# Fitting a minibinder to a bacterial ATPase

The surface covered by the binder consists of one face of a helix and the exposed edge of a neighbouring strand. It belongs to a histidine kinase-, DNA gyrase B-, and HSP90-like ATPase from Bacillota, possibly a single domain of that protein.

Target sequence: MRSEKSKIQGIVKELMSNSLNAGATEIKVQVDRGKEKTVIKVTDNGKGMDEKTLKGVLDLLNQPRRDELEDYYGGLAGDSQTASGLNIVGMLVDEAKVFSEEGKGTTVEVVRYKR

Starting minibinder, 94 residues: LTEEEKRKLKRKEGYRELAELAKLMRKTGRETMRGLGKPVAVQISKLEPVFDKDANPTGFNEAKIIPIDESEVPAAEAANEAQDAKDEAAAAAQ

Folding the sequences together gives this model.
């Protein structure tokens, strides 16, 4: 059983779906599985984000990682309405960086440390 | 195992993981865009494994999202399955 591989696949799925919803026609996915950490980077040519949206996305992605408590957070009504896929990614990663410019696309870089 | 054999095994696993990622990207792209009413073909234009000095698998896939007519969907699904098989075979040959 490969729980780290499954987490990587889930993260890529959610981030790629987000890129497609942003109108991307090209998506680059890079996965770097090192000894200490896994880094996942998704780059798209979608519509990008303004500063307010970007701040909200960063807040969702940088929430505390919740591997052991995911089942207990499944009932987060209200908050899950705004970005359920990014909320899931945020619960699965330790760190996130987002680079985005309106009209040029978005890059999301997330990190999972080995535990 | 020797160090050379360990590096070879890591390389094979890296290719396999990238092929699985390509398959995921094709499926995700078609499912997401079909849900939006916009059927697409998903072409993985680059599947490139990179192995650093510690033999850690590093690599990337690039996807082009190509709008298609609904009538083209069965052919595109068949092409995706064929490409998945080719990617898996190439990974196994490493």
């Amino acid at each position: 059983m490969r729980s780290e591989k499954s987490k990587i696949q889930g993260i890529v799925k959610e981030l790629m779906s987000n890129s497609l919803n942003a109108g991307a026609t090209e998506i680059k996915v890079q996965v770097d599985r090192g000894k200490e950490k896994t880094v996942i980077k998704v780059t798209d040519n979608g519509k990008g984000m303004d500063e307010k949206t970007l701040k909200g996305v960063l807040d969702l992605l940088n929430q505390p990682r919740r591997d052991e408590l995911e089942d207990y957070y499944g009932g987060l009504a209200g908050d899950s309405q705004t970005a359920s896929g990014l909320n899931i990614v945020g619960m699965l990663v330790d760190e996130a960086k987002v680079f985005s410019e309106e009209g040029k696309g978005t890059t999301v870089e997330v990190v999972r440390y080995k535990r | 195992l020797t160090e050379e054999e360990k590096r070879k095994l890591k390389r094979k696993e890296g290719y396999r993981e990238l092929a699985e990622l390509a398959k995921l990207m094709r499926k995700t792209g078609r499912e997401t865009m079909r849900g939006l009413g916009k059927p697409v073909a998903v072409q993985i234009s680059k599947l490139e494994p990179v192995f650093d000095k510690d033999a850690n698998p590093t690599g990337f896939n690039e996807a082009k999202i190509i709008p298609i007519d609904e009538s083209e969907v069965p052919a595109a699904e068949a092409a995706n399955e064929a490409q998945d098989a080719k990617d898996e075979a190439a990974a196994a040959a490493q």

The binder's first helix lies against target Val12, Met16 and Leu20, with salt bridges to Lys5 and Arg33 at one end. Its third strand pairs with the target backbone at Thr25, Ile27, Val29, Val31 and Arg33.

All structures and binding changes here are computed, with none measured in the lab. Each mutant is compared with the baseline, the best design so far. Swapped residues always belong to the binder.

## p.Leu21Asp

What happens when a leucine in the binder's helix becomes an acid?

Prediction: The effect is strongly negative. Leu21 rests on target Val12 and Val29, whereas Asp21 forms salt bridges with target Lys5 and Arg33 in a shifted pose. Binder Leu24 and Met25 also lose packing. The new charge pairs apparently cannot replace the nonpolar fit.

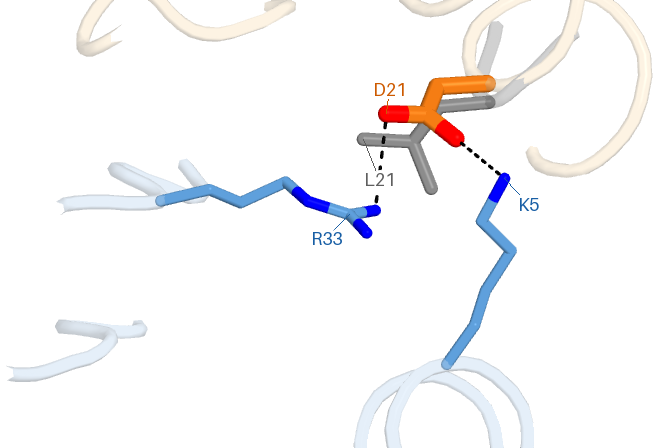
The p.Leu21Asp site near target Lys5 and Arg33, with the old binder laid onto the new pose (old side chain gray, new orange, target residues blue). Only one of the repeated predictions is pictured each time, with dashes for its possible hydrogen bonds; only those that persist from model to model count as bonds in the text.

## p.Leu36Met + p.Ala63Ile

How does the binder fare with methionine in its helix and a larger side chain on its strand?

Prediction: This mutant comes out ahead and becomes the baseline. Met36 packs against target Asn21, which leucine only grazes. Ile63 keeps alanine's backbone hydrogen bond to target Ile27 and adds side-chain packing there. Either swap could be responsible, though isoleucine generally suits strands.

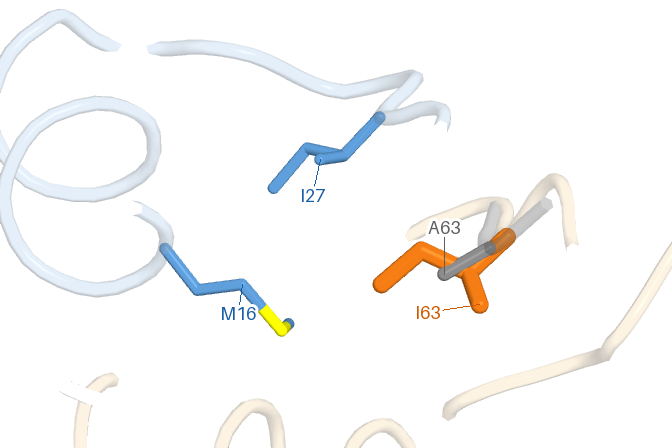
The p.Ala63Ile site with target Met16 and Ile27.

## p.Met25Glu + p.Gly29Leu

Can the helix take an acid and, one turn along, a leucine?

Prediction: The pair is expected to impair binding severely. No reliable pose emerges, so the new contacts are unknown. Glutamate probably suits Met25's nonpolar target partners, Met16 and Val29, poorly. Leucine may also crowd the spot where Gly29 skims target Met16 and Leu20.

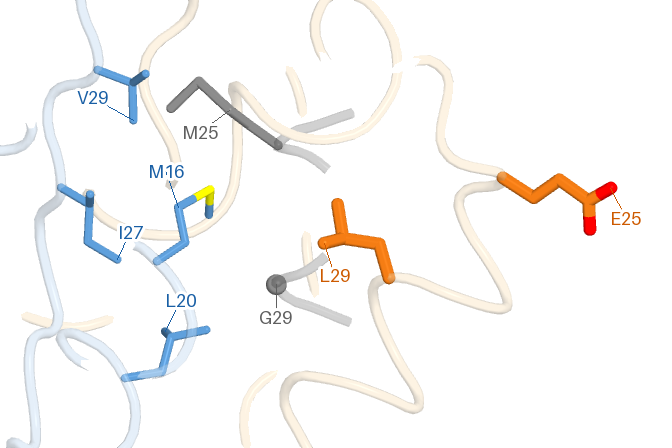
The p.Met25Glu + p.Gly29Leu mutant laid onto the earlier pose, with target Met16, Leu20, Ile27 and Val29.

## p.Asn56Arg

What does a positive charge do early in the binder's strand?

Prediction: Binding is essentially unchanged, and the baseline stays. Asn56 hardly reaches target Arg33, while Arg56 brings a like charge close to it. Any repulsion seems to cost little.

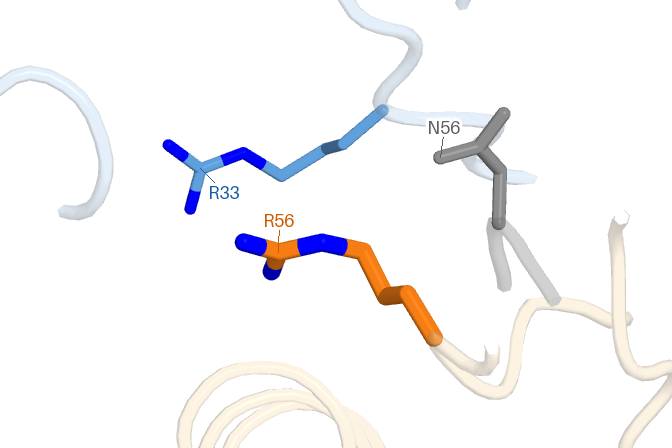
The p.Asn56Arg site with target Arg33.

## p.Glu17Val + p.Leu24Val

What follows from placing two valines in the helix?

Prediction: The mutant falls behind. Position 17 gives up its salt bridge to target Arg33 and finds no stable partner. Val24 keeps target Gln9 but loses leucine's contacts with Val12 and Lys13. Valine's short reach and weak helix preference may both matter.

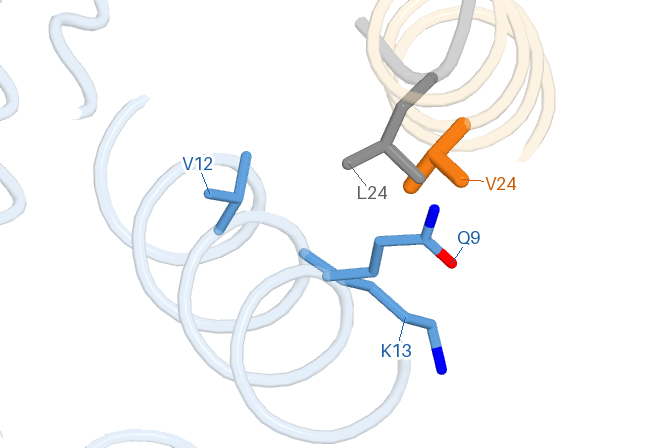
The p.Leu24Val site with target Gln9, Val12 and Lys13.

## p.Phe60Met + p.Ile63Asn

How does the strand respond to a flexible methionine and a polar asparagine?

Prediction: The effect is sharply negative. Met60 retains target Gln30 but loses phenylalanine's contact with Lys28. Asn63 bonds to the backbone of target Val29 instead of Ile27, and the pose shifts. Losing isoleucine's packing may let the strand slip, although neither swap is tested alone.

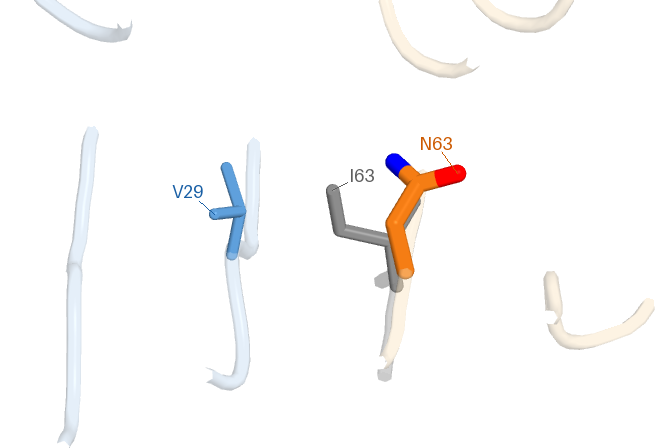
The p.Ile63Asn site with target Val29, the old binder laid onto the new pose.

## p.Met36Leu + p.Asn61Asp

What if leucine returns to the helix while the strand gains an acid?

Prediction: This mutant lands far behind. In a shifted pose, Leu36 touches target Leu20 instead of Asn21. Asp61 hydrogen-bonds to target Gln30, replacing asparagine's backbone bond to Val29. Binder Leu21 and Leu24 lose packing too, suggesting that a disturbed strand pairing can unsettle the helix.

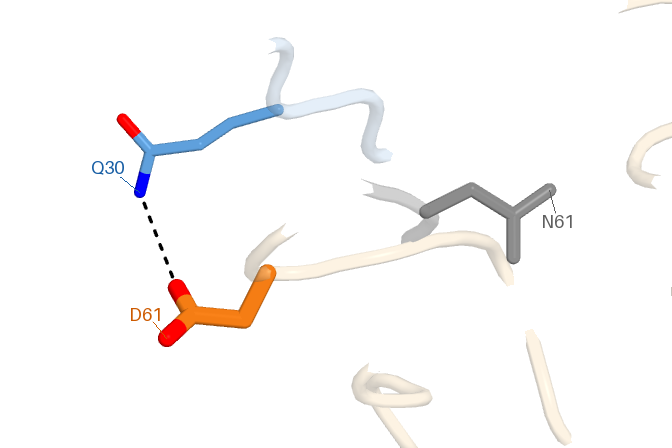
The p.Asn61Asp site with target Gln30, the old binder laid onto the new pose.

## p.Leu24Met + p.Lys64Met

Does methionine suit these helix and strand positions?

Prediction: Together the swaps impair binding greatly. Met24 keeps only target Gln9, losing Val12 and Lys13, and the pose moves. Met64 merely brushes target Glu26, against which lysine packs. Leucine's branched shape and lysine's charge beside an acid may each be useful.

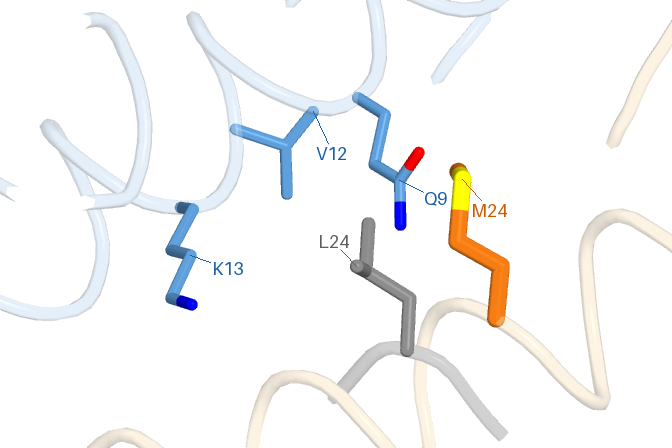
The p.Leu24Met site with target Gln9, Val12 and Lys13.

## p.Met33Ala + p.Met36Lys

What happens when one helix methionine shrinks and another gives way to a charge?

Prediction: The effect is heavily negative. Ala33 loses methionine's packing on target Leu20, and Lys36 loses target Asn21 without finding a lasting replacement. The binder shifts, and a new salt bridge from its Glu31 to target Lys13 does not compensate. These methionines plausibly steady this end of the helix.

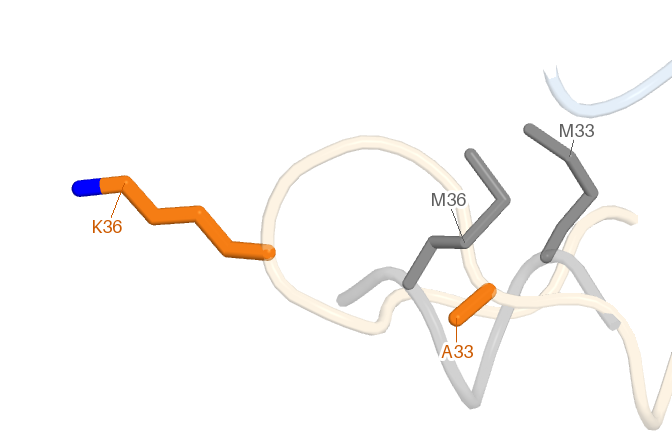
The p.Met33Ala + p.Met36Lys sites, the old binder laid onto the new pose, with no target residue close enough to draw.

## p.Glu20Pro + p.Met25Arg

How does the helix handle proline and arginine?

Prediction: The mutant trails by a wide margin and adopts a different pose. Pro20 touches target Gln9 in place of glutamate's salt bridge to Lys5. Arg25 holds no steady contact, abandoning target Met16 and Val29. Proline may distort the helix, and a charge again seems ill suited to position 25.

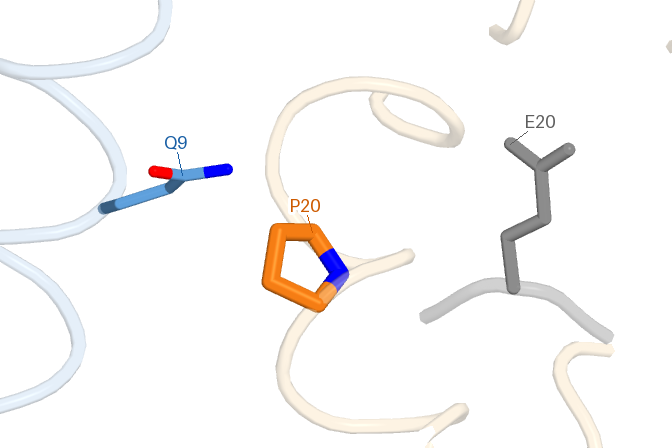
The p.Glu20Pro site with target Gln9, the old binder laid onto the new pose.

## p.Asn56Arg + p.Glu62Asp

What does arginine do alongside a shorter acid on the strand?

Prediction: The pair improves binding and becomes the baseline. Arg56 now packs against target Arg33, and Asp62 forms a salt bridge with target Lys28, where glutamate only packs. Binder Met25 and Ile63 gain nonpolar contacts as Leu21, Leu24 and Phe60 lose some. Since arginine alone is neutral, the benefit probably comes from Asp62 or from the combination.

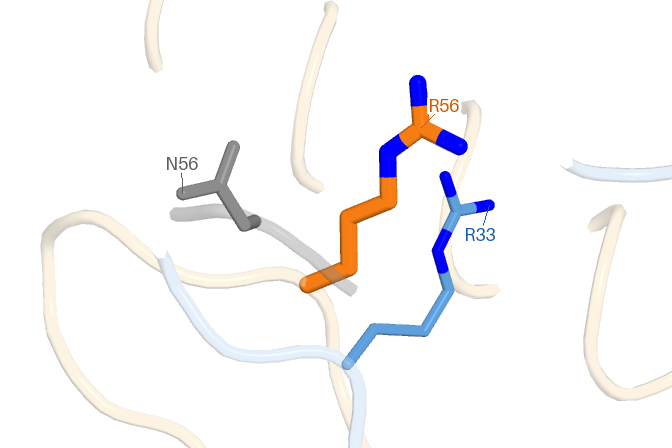
The p.Asn56Arg site with target Arg33, the old binder laid onto the new pose.

## p.Gly59Tyr

What happens when a strand glycine becomes a large aromatic residue?

Prediction: The effect is positive, so Tyr59 is carried forward. In the baseline, Gly59 makes only glancing contact. Tyr59 packs against target Val31 and restores the starting design's backbone hydrogen bond to it, though binder Arg56 loses its packing on target Arg33. Tyrosine likely both stiffens the strand and covers nonpolar surface.

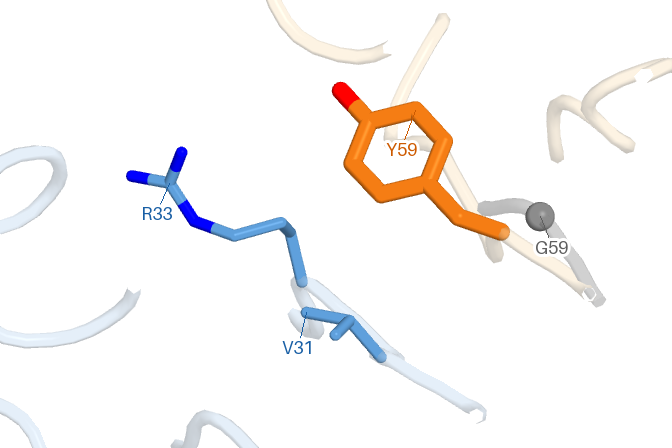
The p.Gly59Tyr site with target Val31 and Arg33.

## p.Met33Trp + p.Tyr59Asp

How does a ring in the helix combine with an acid on the strand?

Prediction: This mutant comes out far behind. Trp33 keeps target Leu20 and adds Gly23. Asp59 trades both of tyrosine's interactions with target Val31 for packing and a hydrogen bond at Gln30. Binder Pro57 and Thr58 also lose hydrogen bonds, hinting that the strand frays, though tryptophan may contribute to the loss.

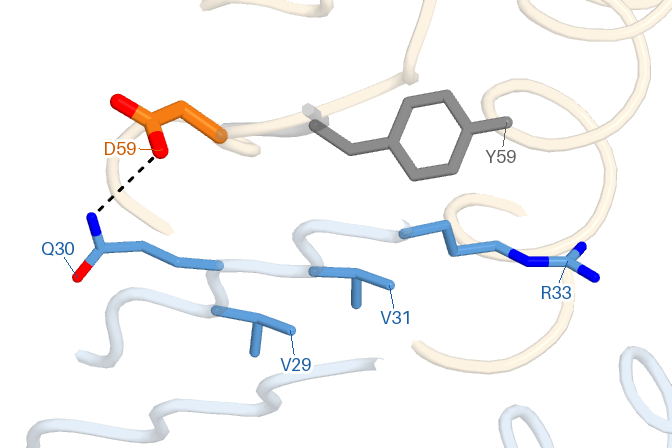
The p.Tyr59Asp site with target Val29, Gln30, Val31 and Arg33.

## p.Tyr59Lys + p.Phe60Gln

Can polar side chains stand in for two adjacent rings?

Prediction: They impair binding substantially. Lys59 lets go of target Val31 and scarcely meets Gln30, while Gln60 keeps target Gln30 and adds Lys28. Binder Pro57 again loses its backbone bond to target Arg33. Both mutants with a charge at position 59 lose this bond, suggesting that charge sits poorly there.

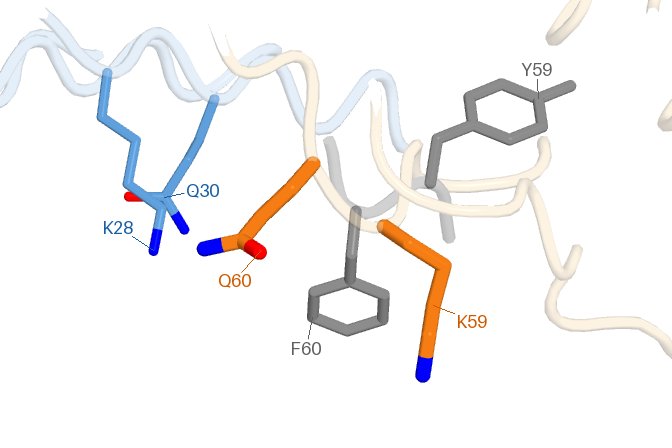
The p.Tyr59Lys + p.Phe60Gln sites with target Lys28 and Gln30, the old binder laid onto the new pose.

## p.Glu17Asp + p.Ile65Tyr

What comes of a shorter helix acid and a bulkier strand residue?

Prediction: The effect is negative. Asp17 forms a salt bridge with target Lys5 instead of Arg33. Tyr65 preserves isoleucine's contacts with target Leu20 and Thr25 and adds Ile27, but binder Leu24 and Met36 lose packing. Glutamate's reach may matter, or the ring may nudge the helix.

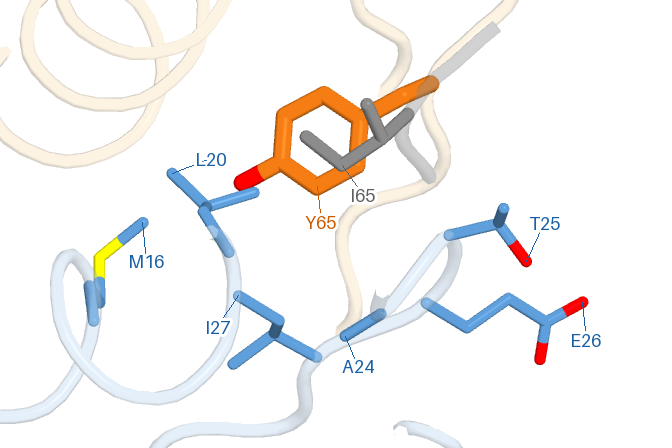
The p.Ile65Tyr site with target Met16, Leu20, Ala24, Thr25, Glu26 and Ile27.

## p.Met36Leu + p.Arg56Asn

What if two positions revert to their starting residues?

Prediction: The mutant drops far behind. Leu36 keeps target Asn21 and adds Gly23, while Asn56 keeps target Gly34 but loses arginine's contact with Lys35. These modest changes do not explain so large a loss.

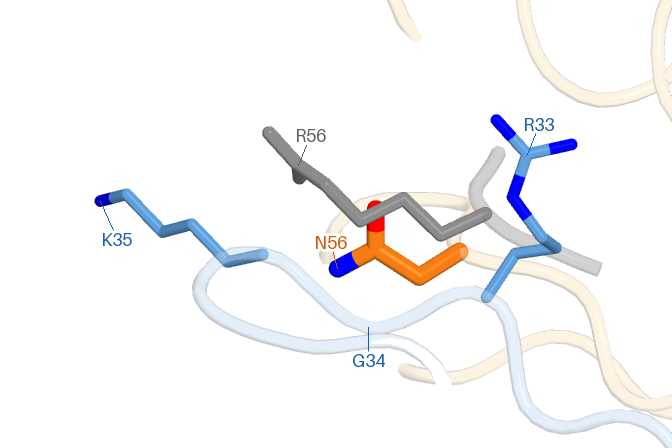
The p.Arg56Asn site with target Arg33, Gly34 and Lys35.

## The final design

The best design carries p.Leu36Met + p.Asn56Arg + p.Gly59Tyr + p.Glu62Asp + p.Ala63Ile. It comes out far ahead of the start in the prediction, with a confidently modelled interface.

Final sequence: LTEEEKRKLKRKEGYRELAELAKLMRKTGRETMRGMGKPVAVQISKLEPVFDKDARPTYFNDIKIIPIDESEVPAAEAANEAQDAKDEAAAAAQ

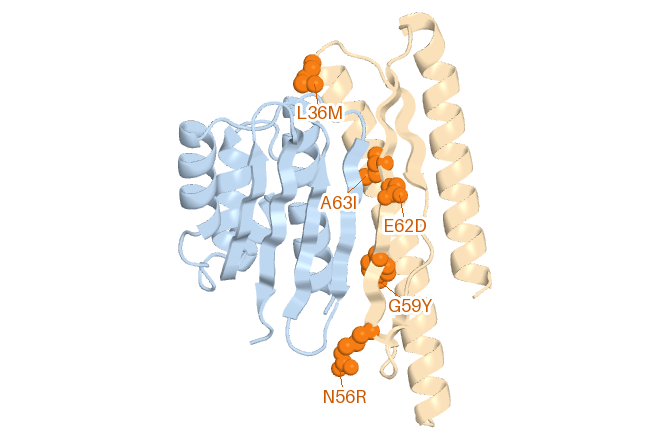
The whole final complex, with the target pale blue, the binder pale orange and side chains that differ from the start as orange spheres.

## What this target wants

The predictions favor a binder strand paired with the target backbone through positions 57, 59, 61, 63 and 65. Its preferred side chains include Tyr59 against target Val31, Ile63 against Met16 and Ile27, and Asp62 facing Lys28. Binder Phe60, Ile65 and Arg56 round out the strand's contacts.

On the binder helix, they favor nonpolar Leu21, Leu24, Met25, Met33 and Met36 along the target face from Gln9 to Asn21. Long acids at binder positions 17 and 20 complement target Arg33 and Lys5.

They disfavor charges at binder positions 21, 25 and 59, proline within the helix, and swaps that displace the strand pairing. Apart from the swap at 21, these warnings rest on paired changes, so each residue's share remains uncertain.